# Nanobody replacements against a cupin domain-containing protein

The target was a cupin domain-containing protein from Oscillospiraceae.

Target sequence: MTLMCIPVGGDIGVEIHPDTDQCIRVEAGRAIVRMGACKDKLEHCHQLAAGDTVFVPCGTWHNICNVGSSPLKLSSIYVPPHHPRGTIHRTKAEAERAEH

Starting nanobody (VHH), numbered sequentially along the chain: QVKLEESGGGLVQAGGSLRLSCAASGSLDSFDLVGWFRQAPGKEREFVADIFISTGNTYYADSVKGRFTIYRDNYKNTVYLQMNSLKPEDTAVYYCNAWSSEPSRAYWGQGTQVTVSS

Modelled complex:
Amino acid sequence: MTLMCIPVGGDIGVEIHPDTDQCIRVEAGRAIVRMGACKDKLEHCHQLAAGDTVFVPCGTWHNICNVGSSPLKLSSIYVPPHHPRGTIHRTKAEAERAEH
Amino acid sequence: QVKLEESGGGLVQAGGSLRLSCAASGSLDSFDLVGWFRQAPGKEREFVADIFISTGNTYYADSVKGRFTIYRDNYKNTVYLQMNSLKPEDTAVYYCNAWSSEPSRAYWGQGTQVTVSS
């Protein structure tokens, strides 16, 4: 889980996570999220307020912009996409090995 | 090059009305969101209202709901803020703000003064 604080008028910058899904929740403030298949064409745009959550699939270009008048506070969780069992189970298998 | 020019500010009596204009140098359709912030002397800049260009959806700060109306005019390539029932606490410099998608960034106007006398 990652915590971020974005100043008024700021953004996280256009980015992509090719191998992981991302779940982002607005903890405080007001934002827009932009998403798209191409770095220079983020065609989907949605307004977010505190308590809202957006799901960003792996391989999706996105940005989050603080459009409010206070610091934007976000939390994000990176989730492996649906994969052969090893991606999620590798972490669980390591925890299970540590118990034994 | 994107420019935002505000106009329509001035001095008005409490209870009066003003209409602010924000003219964009390019097409409004190049923006996701156009709106207004204001800053009173000695205070932090605060959100007033904005409009989502593609849908026309609007959002207002609680302090201005029911008194202010934001809307667009595609023929004039302009976003307006109609301010009714003005109060002395509405006195501020009003800034037009717009968010573009390509590049993903914010643009600000130079500001227009609104002064509401009691």

Structures and outcomes alike came from computed predictions of the interface, not from measurements.

## Variant 1: L33V and W99Y

With L33V in CDR1 and W99Y in CDR3, binding was predicted to weaken relative to the starting design, the first parent. Both side chains became smaller, but neither design could be placed reliably on the target, so no contacts explained the decline.

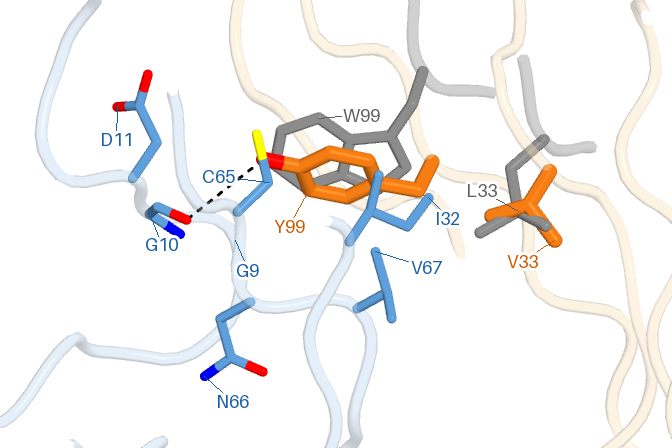
Binder replacements W99Y and L33V (old side chains gray, new orange) near target G9, D11, I32, C65 and V67 (blue). Here and below, any dashes link polar atoms that lie close in one sampled model; some don't hold up in repeat predictions, and the text doesn't count them.

## Variant 2: L33V

The L33V single mutant was expected to bind less avidly than the parent. Shortening this hydrophobic CDR1 side chain left the binding mode uncertain, and leucine stayed.

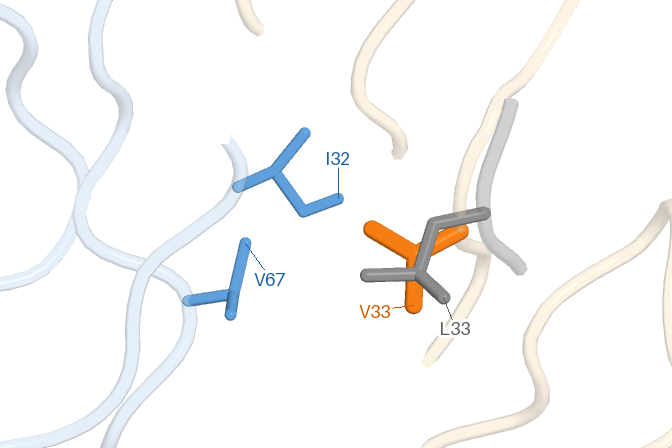
Binder L33V beside target I32 and V67.

## Variant 3: F52P

The F52P variant's predicted engagement with the target faded. Proline removed an aromatic ring and constrained the CDR2 backbone, but without a dependable pose neither effect could be blamed.

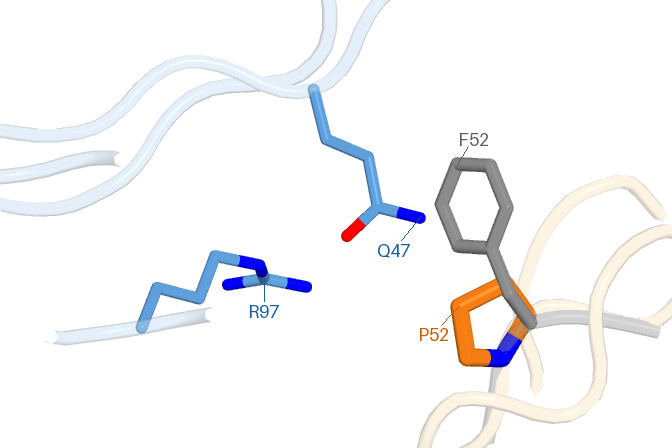
Binder F52P with target Q47 and R97, the old binder overlaid on the new pose.

## Variant 4: S100D

Modelled binding after S100D was worse than the parent's. The replacement added a negative charge to CDR3, whose position against the target remained unresolved.

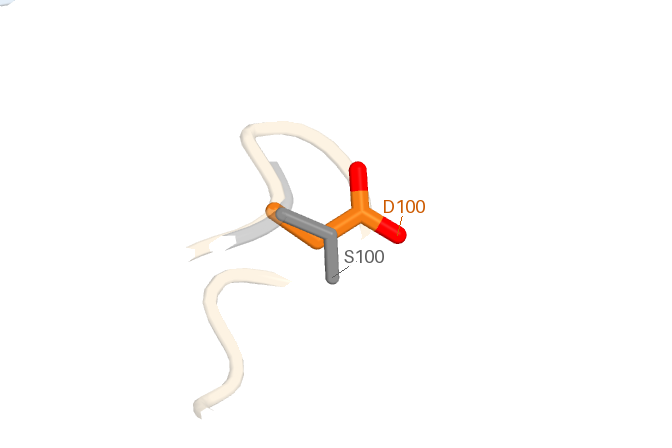
Binder S100D, with no target residue close enough to draw.

## Variant 5: F52Y

Compared with the parent, F52Y was computed to be unfavorable for binding. Tyrosine kept the CDR2 ring and added a hydroxyl, but there were no trustworthy contacts to interpret.

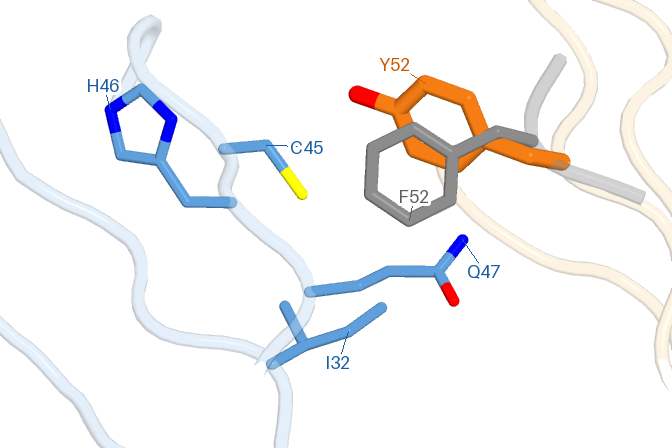
Binder F52Y near target I32, C45, H46 and Q47.

## Variant 6: D50T

After D50T, the binder was predicted to hold the target more loosely than the parent did. Threonine removed a negative charge from CDR2. With both poses uncertain, the cause of the decline stayed open.

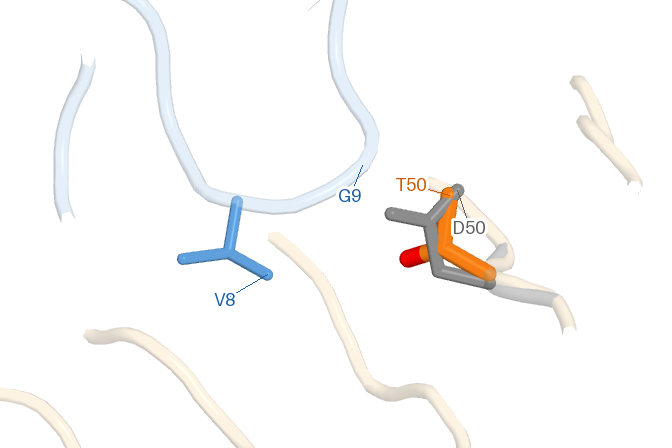
Binder D50T with target V8 and G9, the old binder overlaid on the new pose.

## Variant 7: F52Y and S101G

When F52Y and S101G were applied together, binding was expected to weaken. Glycine could make CDR3 more flexible, but pairing it with the CDR2 tyrosine produced no settled binding mode. The starting design remained the parent.

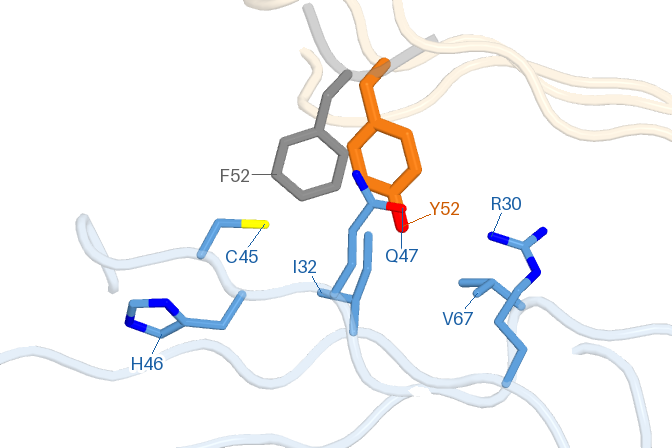
Binder F52Y near target R30, I32, C45, H46, Q47 and V67.

## Variant 8: F52L and S104R

The mutant carrying F52L and S104R was predicted to bind far more avidly than the parent. A credible pose appeared where there had been none. In CDR2, L52 rested against the target's strand residues C45 and Q47. In CDR3, R104 lay against target loop residue D11 and formed a salt bridge with it.

Arginine offered reach and a positive charge that serine lacked, while leucine may have fitted the strand better than a rigid ring. Neither replacement was tested alone, so the credit could not be divided. Both were carried forward.

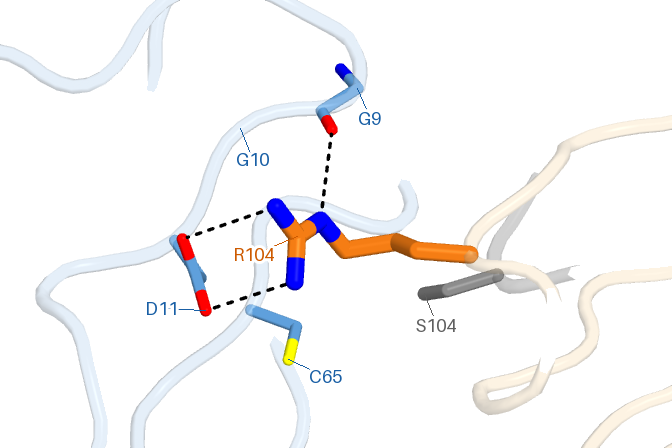
Binder S104R with target G9, G10, D11 and C65, the old binder overlaid on the new pose.

## Variant 9: T58N and Y59N

With T58N and Y59N in CDR2, predicted engagement fell sharply. In the parent, binder T58 only grazed target Q47, whereas binder Y59 lay against target R30, Q47 and A49 and hydrogen-bonded to target D52. The variant had no reliable pose. Losing tyrosine's broad surface seemed the likelier cause, though it was not isolated, and both replacements were dropped.

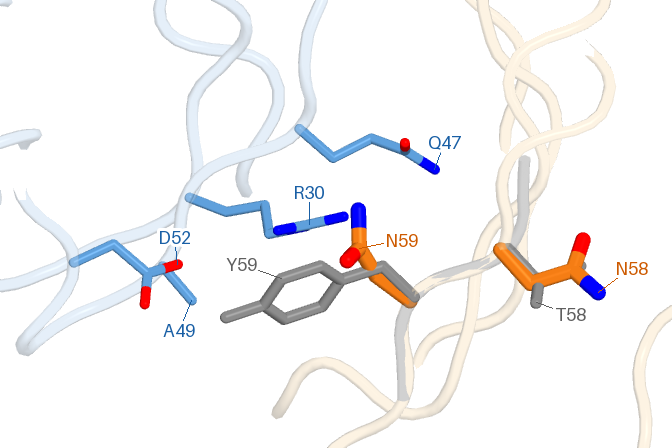
Binder Y59N and T58N with target R30, Q47, A49 and D52, the variant overlaid on the parent's pose.

## Variant 10: T58Q and S101V

Modelled binding after T58Q and S101V was on par with the parent's. Binder Q58 skimmed target Q47, as threonine had. In CDR3, V101 kept serine's faint contact with target R34 and also brushed target I32 and C65. Binder W99 gained a hydrogen bond to the backbone of target V67. These additions apparently brought little net benefit, and the parent was kept.

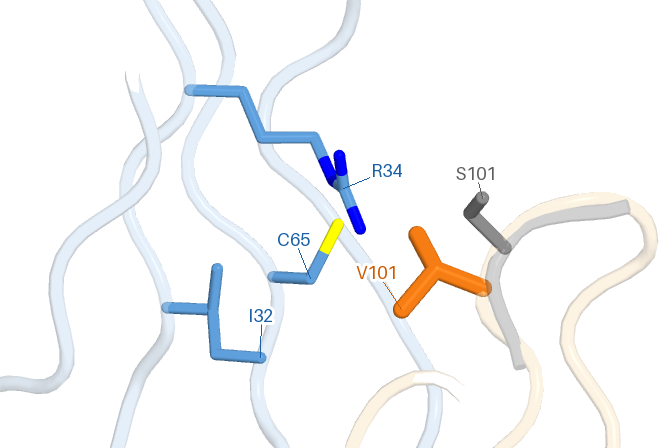
Binder S101V near target I32, R34 and C65.

## Variant 11: L33D and I51R

Against the parent, L33D with I51R was computed to be strongly negative for binding. Binder L33 had nestled against target I32, Q47 and V67, while I51 in CDR2 had scarcely reached target Q47. Afterward, the binder could no longer be placed with confidence.

Burying aspartate against two hydrophobic side chains would probably be costly, although the long, charged arginine might also have disturbed CDR2. Neither was retained.

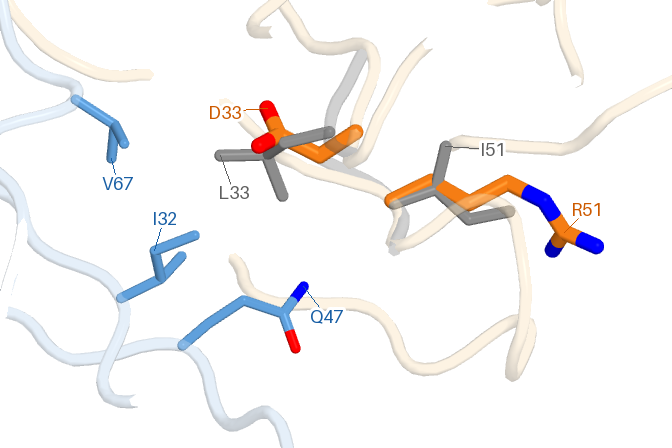
Binder L33D and I51R with target I32, Q47 and V67, the variant overlaid on the parent's pose.

## Variant 12: A106L

After A106L, the binder was predicted to grip the target more tightly than the parent did. Alanine at this CDR3 position had made no consistent contact. Leucine reached the target's loop residues G9 and V67, plausibly burying more nonpolar surface.

Elsewhere, binder D32 gained packing with target I32, binder L52 with target H46, and binder N97 hydrogen-bonded to the backbone of target V67. Binder L33 lost its packing with target Q47, and binder Y59 lost both target A49 and its hydrogen bond to target D52. A106L was carried forward.

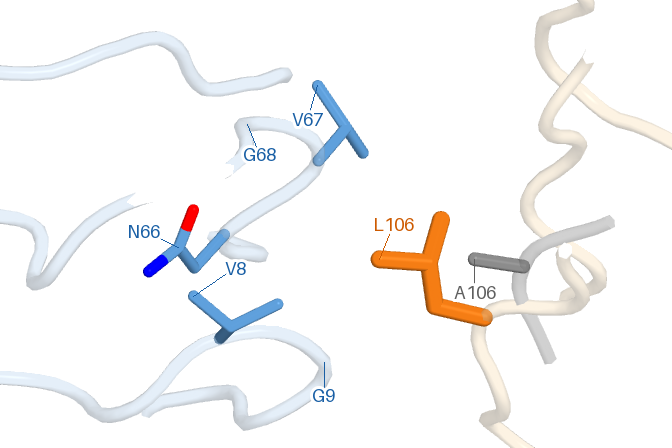
Binder A106L near target V8, G9, N66, V67 and G68.

## Variant 13: L33V

When L33V was applied to this parent, binding was expected to strengthen. Valine sat against target I32 and V67 just as leucine had, so the contacts alone did not explain the gain. The same replacement had been unfavorable in the starting design, suggesting that the compact side chain helped only once other changes had established the interface. V33 joined the parent.

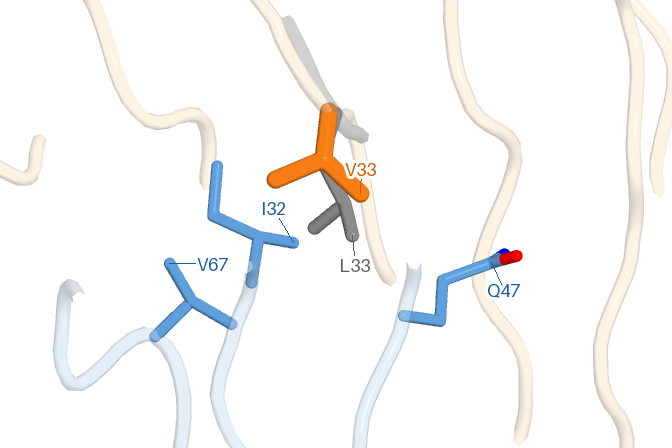
Binder L33V near target I32, Q47 and V67.

## Variant 14: V33L and R104K

The mutant with V33L and R104K was predicted to bind less avidly than the parent. Binder L33 kept target I32 and V67 and added Q47, while binder K104 preserved the salt bridge to target D11. Binder Y59 regained its hydrogen bond to target D52, but binder W99 lost its packing against target D11.

Undoing the favorable valine could have accounted for the decline, so lysine's own effect remained unknown. The parent stood.

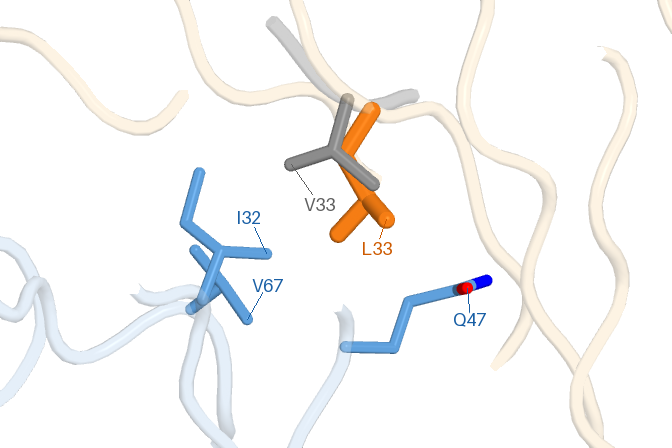
Binder V33L near target I32, Q47 and V67.

## Variant 15: T58P

The T58P variant's modelled engagement remained about steady. Proline, like threonine, made only glancing contact with target Q47, and binder L52 lost its packing with target H46. Tolerance of both proline and glutamine suggested that binder position 58 was peripheral. Threonine was kept.

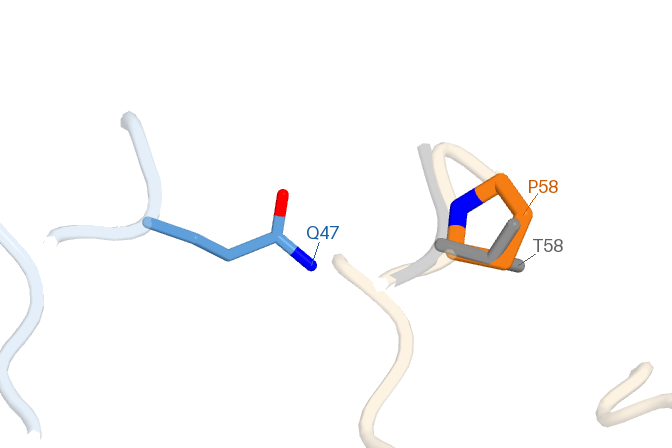
Binder T58P beside target Q47.

## Variant 16: W99L

Predicted binding after W99L was far worse than the parent's. The CDR3 tryptophan had spanned target G9, D11, I32, C65 and V67, of which leucine retained only C65. Binder D32 also lost its packing with target I32, and binder R104 came close to the like-charged target R34. Leucine was probably too small to bridge the target's loops and strands as the indole ring had. W99 was retained.

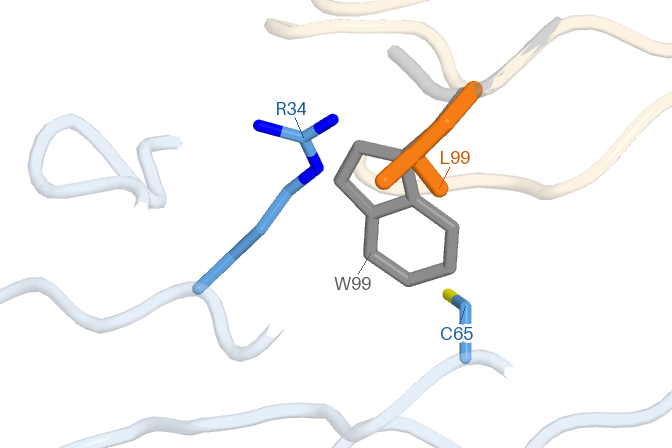
Binder W99L with target R34 and C65, the old binder overlaid on the new pose.

## Final design: L33V, F52L, S104R and A106L

Variant 13 was the best overall, with a confidently modelled interface and far better predicted binding than the start.

Final sequence: QVKLEESGGGLVQAGGSLRLSCAASGSLDSFDVVGWFRQAPGKEREFVADILISTGNTYYADSVKGRFTIYRDNYKNTVYLQMNSLKPEDTAVYYCNAWSSEPRRLYWGQGTQVTVSS

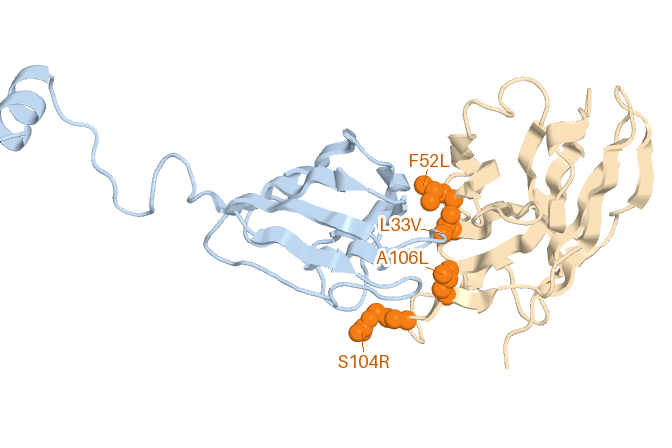
The final complex, target pale blue and binder pale orange, with binder replacements L33V, F52L, S104R and A106L as orange spheres.

## What this target wanted from a binder

The predictions favored hydrophobic coverage of the target surface around G9, I32, C65 and V67. This came from a broad tryptophan at binder position 99, leucine at 106 and, once the pose was established, a compact valine at 33. Along the target's C45–Q47 strand, the favored design placed binder L52 and the aromatic Y59.

Complementary charges accompanied this packing: binder R104 paired with target D11, binder D32 with target R34, and binder D50 with target R30. Binder N57, N97 and S101 added hydrogen bonds. Binder framework residues F37, R45 and W108 met the target loop around S69, though their contribution was never tested.

The predictions argued against shrinking binder W99 to leucine, introducing charges at 33 and 51 together, or placing asparagines at 58 and 59. Changes at lightly contacting binder positions 58 and 101 brought no predicted gain once the interface had formed.